Engineer: A phenylalanine juts from a helix at this site on a Fusobacterium site-specific integrase. What are we starting with?

Target: MGITIELLKVTEQDKRRESYFLTWKQIFTVSLLMELNPKNFDTQSRLLWELFLDSGFRISAVHSLRVSQLDLENNMFRGVTEKMGKVRDLFFFSTTKKLILQLLEERKNKGINIDYLFTVKYNNQFAQMSQTAIRRRVRKMGQLIEIENLYPHTLRKTAINQINNLSDTKTASEFAGHNNTRVTEEHYIQPRTAIDQQNRIYLMRKNAGLI

Starting minibinder: MSEDEIFKIMEDVLKDYSPEEVKIILERMRSRPSKYVRVLRRILRNGLDPDDVKYVLKYIFKFILAEDDD

Backbone model:
């Protein structure tokens, strides 16, 4: 009896430490404050925030995004390489598309011709934004709402948690079962459940007036 | 949520500030009216409940007080 209670307490502490999630009001507040502060949060910062939350992809995948992968008709980046060489399509919501279009126009006006989506200027040349720079930007976003050390994994867990909160048990179980699915010869056949869950999140945000 | 409701919530949140701080907040909001009208309309559109609106306004006012004149 006492051993069971102590084990439960350890498990709950571990879950809280590793499962920190942002709430809807926190997500909305950060998006709004960044829009109010364009001096410190440019279009790239706002887009990083939305892409992590729309897709739940890891920093390495978001870091790798190229303009040539963009499919605006289907609201996705095609063929994004993830950890262990896994290839998946990165989906985004229609409100995020507006930021993408804004960034593409800004890149055109600045003469940015490299294919990487996220860039930095150094010595009058444009280069890919580093993962370290992405982490720094995410940390600054969290500081807007007094979170000292917000990092991209928290945004990924938030996105996945929103899927779990919006999905029934059957949909969540099917997603977990697809973790055992063999990769086919195409190597980036995304589970149908994951695409359905992103669509459900989009519809719920739209119906609640959040997008 | 109505415009009247959001202004009542704003008054409630502003009660946590000194009169001098309230003056600064309102003066800075009035100096950029198109910016803050858009913000208030975004809050109205998003269907937030009153407690969530208080949360958002707390951080907007904190931002206004912490940022310099622009």

Analyst: That is the target's F28, on a helix that also carries K25, L32, E35 and L36, with I145 and E146 nearby. The binder meets them mainly through helices 3 and 4. All structures and binding outcomes here are computed, with none measured in a lab. Each round is compared with the incumbent, the best design so far.

Engineer: If we make R42W, does binding suffer?

Analyst: Yes, predicted binding suffers badly. On binder helix 3, R42 rests against the target's L32 and forms a salt bridge with its E35. Tryptophan touches both, plus F28, but has no charge. The added hydrophobic contact apparently cannot replace the ion pair.

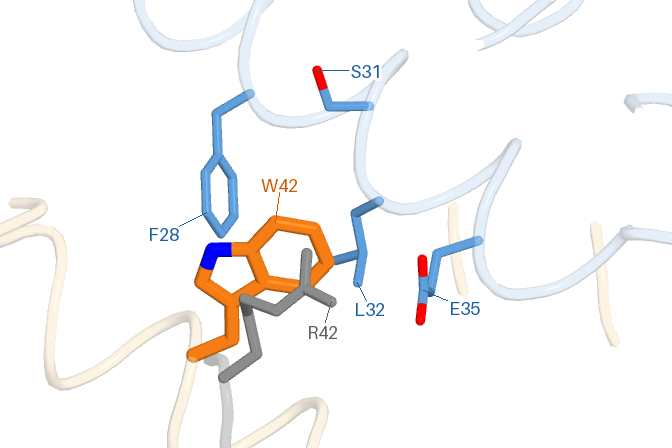
R42W beside target F28, L32 and E35, with the old side chain gray, the new one orange and target residues blue. Only one of the repeated predictions is pictured each time, with dashes for its possible hydrogen bonds; the text counts only contacts that most of the models share.

Engineer: Do I43S, N46S, Y59Q and F63P together make a better binder?

Analyst: No, a far poorer one in the prediction. On helix 3, S43 only grazes the target's F28, which I43 leans against, while S46 keeps its F28 contact and adds a backbone hydrogen bond to W24. On helix 4, Q59 keeps target T29 but loses I145 and E146, and P63 gives up L33, L36 and N37. Lost nonpolar coverage and a helix-disrupting proline are plausible causes, though no change is isolated.

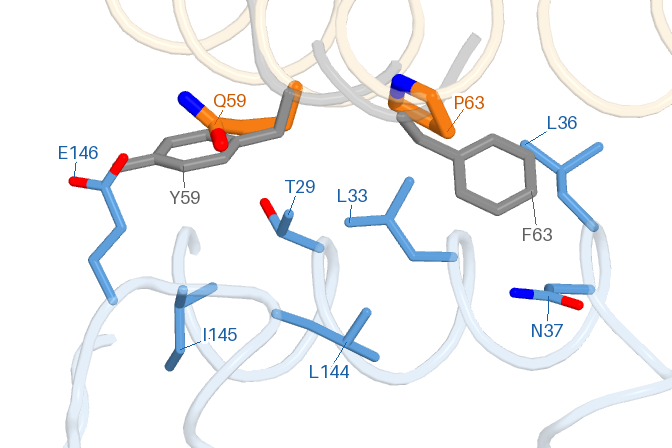
Y59Q and F63P with target T29, L33, L36, N37, I145 and E146.

Engineer: Is binding worse or better with R42K?

Analyst: Neither; it is predicted to be about the same. The pose shifts and lysine touches the target's F28 instead of L32, but the E35 salt bridge survives, suggesting that charge is what counts. The incumbent keeps R42.

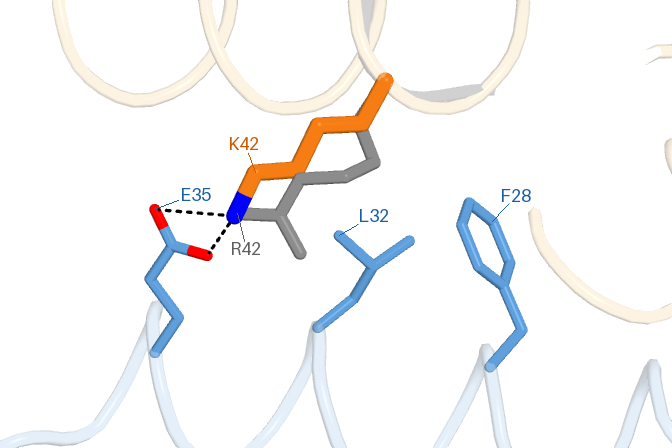
R42K near target F28, L32 and E35, with the old binder laid onto the new pose.

Engineer: Would K35L, V39I, Y55M and K58L be a step backward?

Analyst: Yes, a large predicted one. In the incumbent, helix 3's K35 hydrogen-bonds to the backbone of target L36, and V39 touches L32 and L36. On helix 4, Y55 covers target K25, Q26 and T29, while K58 just brushes E146. The variant has no reliable placement, so contacts cannot identify the cause.

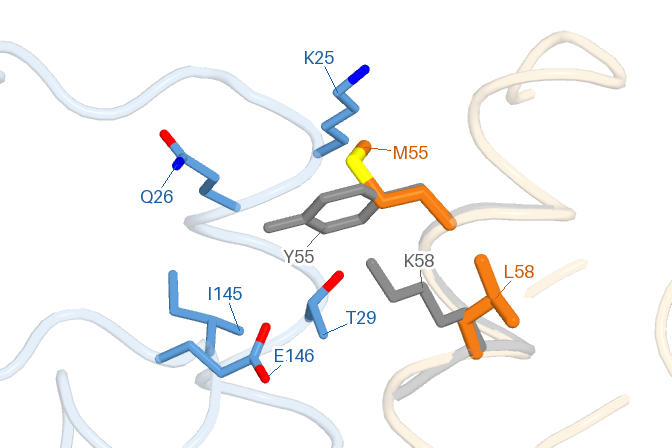
Y55M and K58L near target K25, Q26, T29 and E146, with the variant laid onto the earlier pose.

Engineer: Does a variant with R42E, N46D, K62E and F63R gain or lose affinity?

Analyst: It loses a great deal of predicted affinity, and its pose is uncertain. R42 and helix 4's K62 normally pair with the target's E35 and E146, so glutamates could repel both. The other changes put charges where the incumbent touches target F28, L33 and L36. Any of these could contribute.

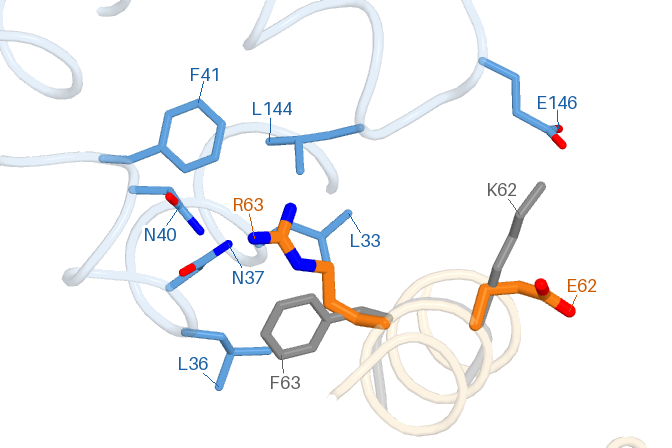
F63R and K62E near target L33, L36, N37 and E146, with the variant laid onto the earlier pose.

Engineer: Does binding suffer with D52Q, Y55V, Y59F and K62V?

Analyst: Yes, heavily, according to the prediction, which again offers no trustworthy pose. These helix 4 changes remove the charges that pair D52 with target K25 and K62 with target E146. They also shrink residue 55 and remove the hydroxyl from Y59, a hydrogen-bond partner of E146. Their effects cannot be separated here.

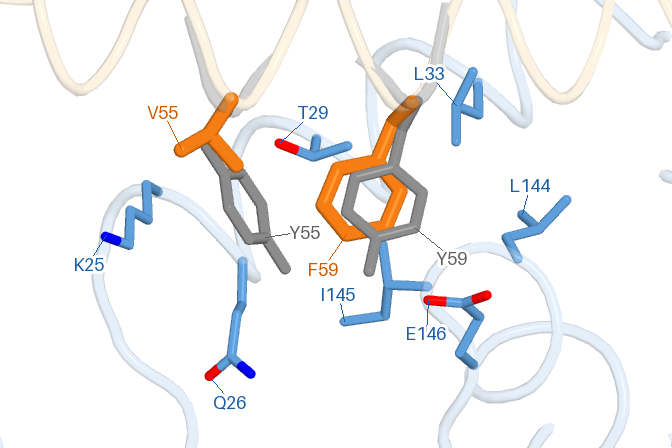
Y59F and Y55V near target K25, Q26, T29, I145 and E146, with the variant laid onto the earlier pose.

Engineer: Is the version with K35H, V39I, R45Y and F63M a better binder?

Analyst: No, it is predicted to be poorer. In a shifted pose, H35 still touches the target's L36 but loses the hydrogen bond to its backbone. I39 and M63 keep their predecessors' partners, and position 45, on helix 3, has no lasting contact either way. The missing bond may matter, as may the lost ring at 63.

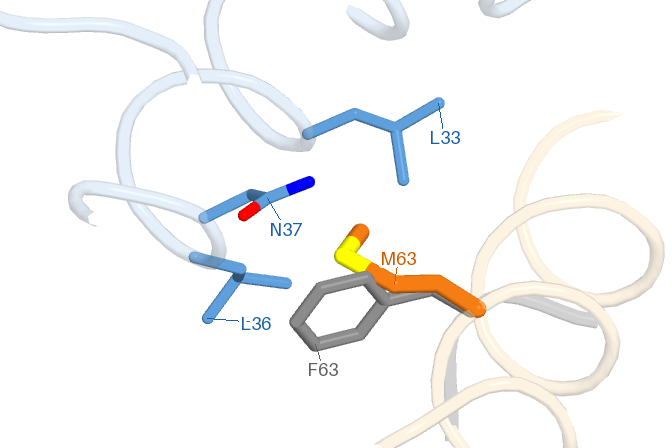
F63M beside target L33, L36 and N37, with the old binder laid onto the new pose.

Engineer: Is binding worse or better with N46S alone?

Analyst: Predicted binding is better, and this becomes the incumbent. Serine touches the target's F28, as asparagine does. The binder's loop residue L48 now also reaches target W24 and K25, and Y59 gains a hydrogen bond to the backbone of target I145. The smaller side chain may let the binder settle closer. Round two's loss therefore probably comes from its other changes.

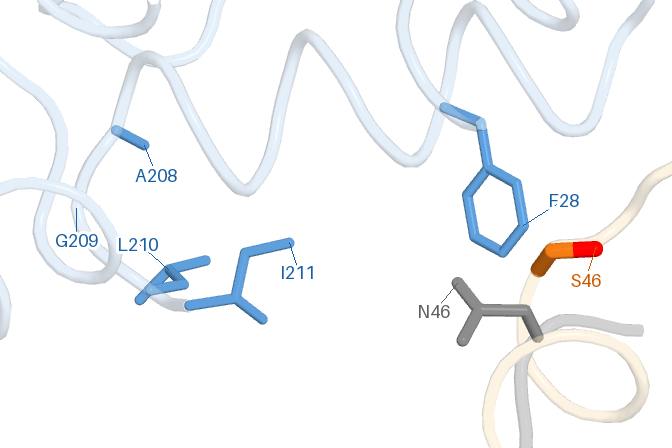
N46S with target F28 and residues A208 to I211.

Engineer: Would I43Y, Y55N, K62R and F63Y be a step backward?

Analyst: Yes, predicted binding worsens sharply, with no dependable pose. Tyrosine at 43 might crowd the target's F28, asparagine at 55 offers less surface to K25, Q26 and T29, and Y63 brings a hydroxyl toward L33 and L36. R62 keeps the charge suited to E146. The cause remains unresolved.

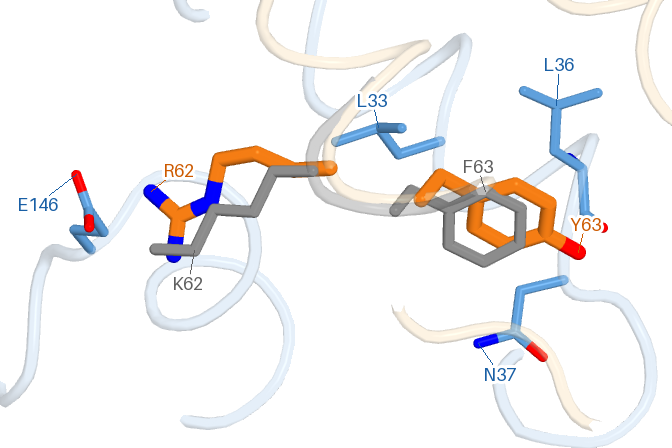
F63Y and K62R near target L33, L36, N37 and E146, with the variant laid onto the earlier pose.

Engineer: Does R42K gain or lose affinity on the new incumbent?

Analyst: Neither; predicted affinity is roughly conserved. Lysine drops the contact with target L32 and keeps the E35 salt bridge, again pointing to charge. R42 stays.

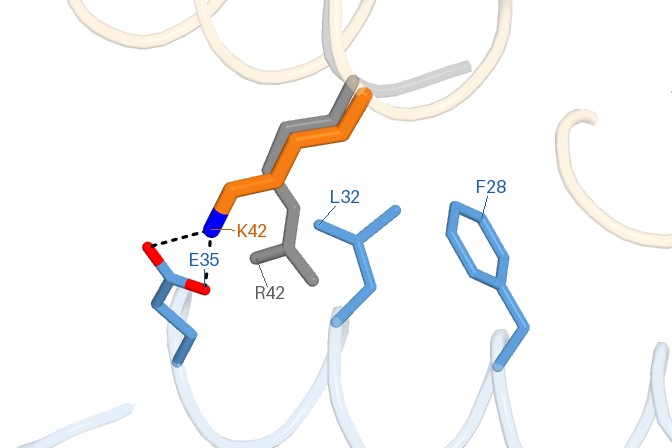
R42K with target F28, L32 and E35.

Engineer: If we make Y55F, does binding suffer?

Analyst: No, it is expected to hold steady. Phenylalanine lies against the same target residues, K25, Q26 and T29, so the ring seems sufficient without the hydroxyl. The incumbent keeps Y55.

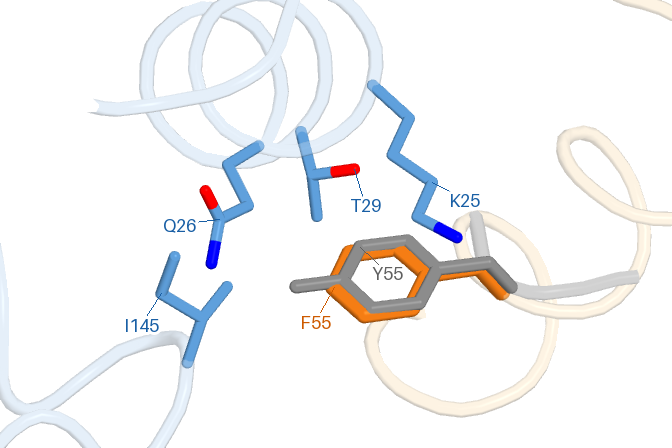
Y55F with target K25, Q26, T29 and I145.

Engineer: Do S46A, G47T, Y55W and I60W make a better binder?

Analyst: No, a much poorer one as modelled. A46 and the loop's T47 reach the target's tail at N207 to G209, and W55 adds I145. However, helix 4's I60 sits against target L32, whereas W60 only skims L33 and L36. Binder L48 also loses W24 and K25, and Y59 loses T29. The added bulk may unseat the binder from its main patch.

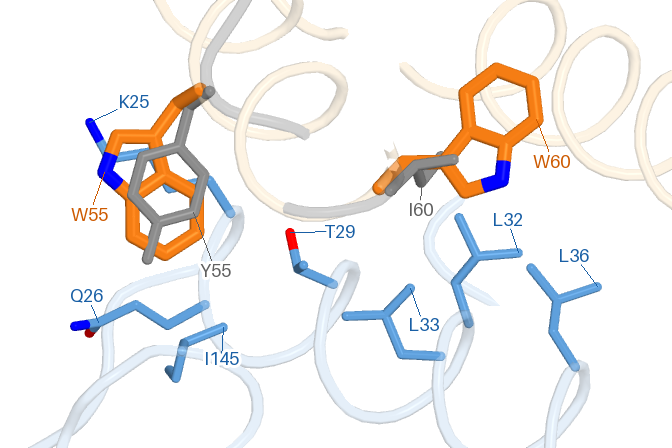
Y55W and I60W with target K25, Q26, T29, L32, L33, L36 and I145.

Engineer: Is binding worse or better with D51K?

Analyst: Neither; the prediction is essentially unchanged. This helix 4 position has no persistent target contact with either side chain, which probably explains why reversing its charge is tolerated. D51 stays.

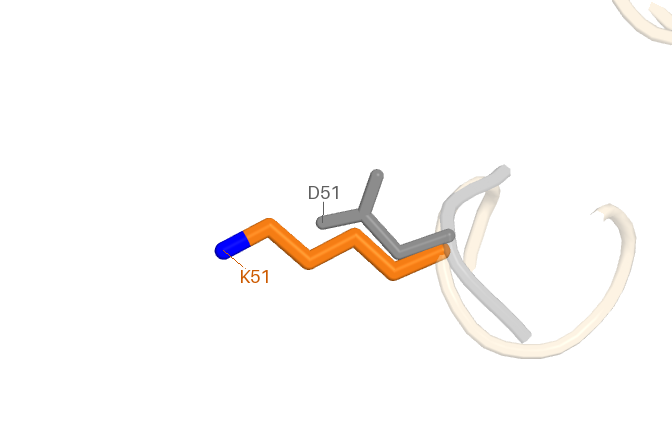
D51K, with no target residue close enough to be drawn.

Engineer: Would Y59F be a step backward?

Analyst: No, more like standing still in predicted binding. The ring still covers the target's T29, I145 and E146, though the hydrogen bonds to the latter two disappear. Binder K35 regains its bond to the L36 backbone. Ring contact seems more important than the hydroxyl, and Y59 stays.

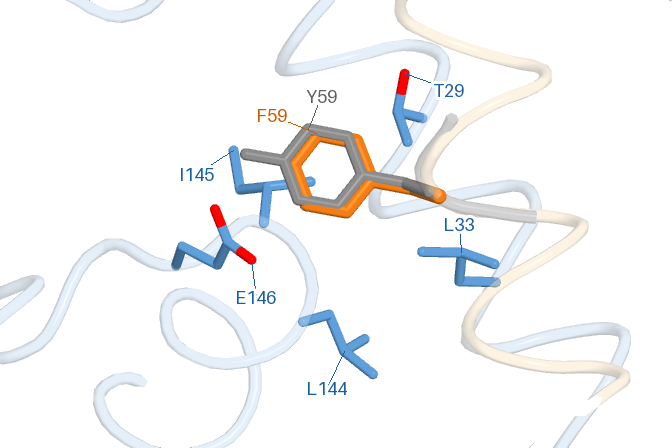
Y59F with target T29, L33, I145 and E146.

Engineer: Does a variant with V39A, L48M, D49N and I60V gain or lose affinity?

Analyst: It gains predicted affinity and becomes the incumbent. The smaller A39 and V60 both leave the target's L32 and touch L36. In the loop, M48 keeps target K25 and F28 but loses W24, and position 49 still has no steady partner. Binder Y36 now meets target L36, K35 hydrogen-bonds to that residue's backbone, and R42 reaches F28. Trimming may let the helices nestle better, but no single change can take the credit.

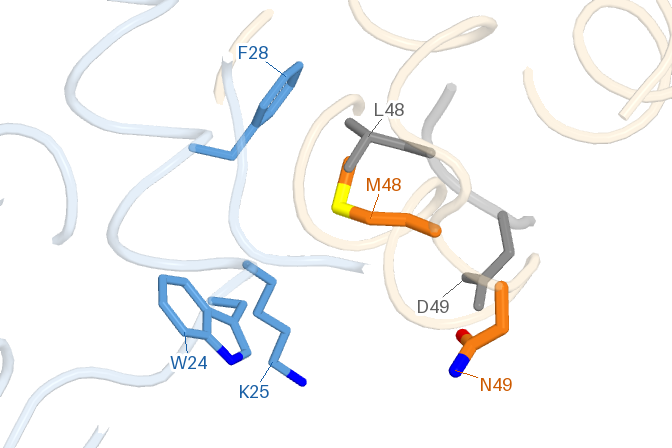
L48M and D49N with target W24, K25 and F28.

Engineer: Which design is best overall?

Analyst: That one, carrying V39A, N46S, L48M, D49N and I60V. It is predicted to bind better than the start, with a confidently modelled interface.

Final design: MSEDEIFKIMEDVLKDYSPEEVKIILERMRSRPSKYVRALRRILRSGMNPDDVKYVLKYVFKFILAEDDD

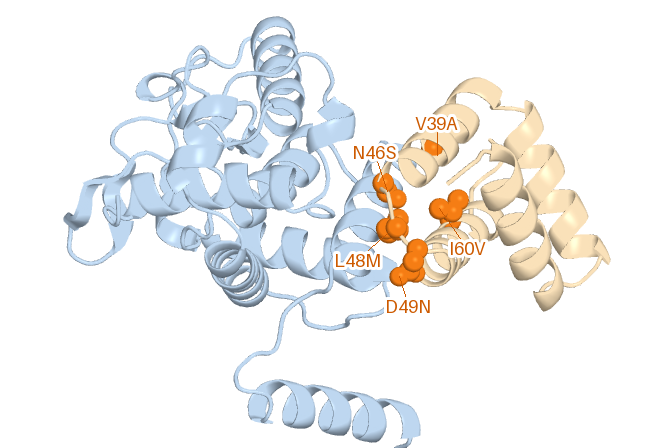
The final complex, with the target pale blue, the binder pale orange and side chains that differ from the start as orange spheres.

Engineer: What does this target want from a binder?

Analyst: The predictions favor surrounding its F28 with nonpolar I43, M48 and V56 and a small serine at 46. Its L36 is met by the binder's K35, Y36, F63 and compact residues at 39 and 60. Tyrosine or phenylalanine suits 55 and 59, each tested separately, over the target's T29.

They also favor arginine or lysine at 42, facing target E35. The best design keeps D52 against target K25 and K62 against target E146, though neither is tested alone. Avoid tryptophan at 42. On the weaker evidence of combined changes, also avoid reversing interface charges, adding bulk at 43 or 60, and giving up the rings at 55, 59 and 63.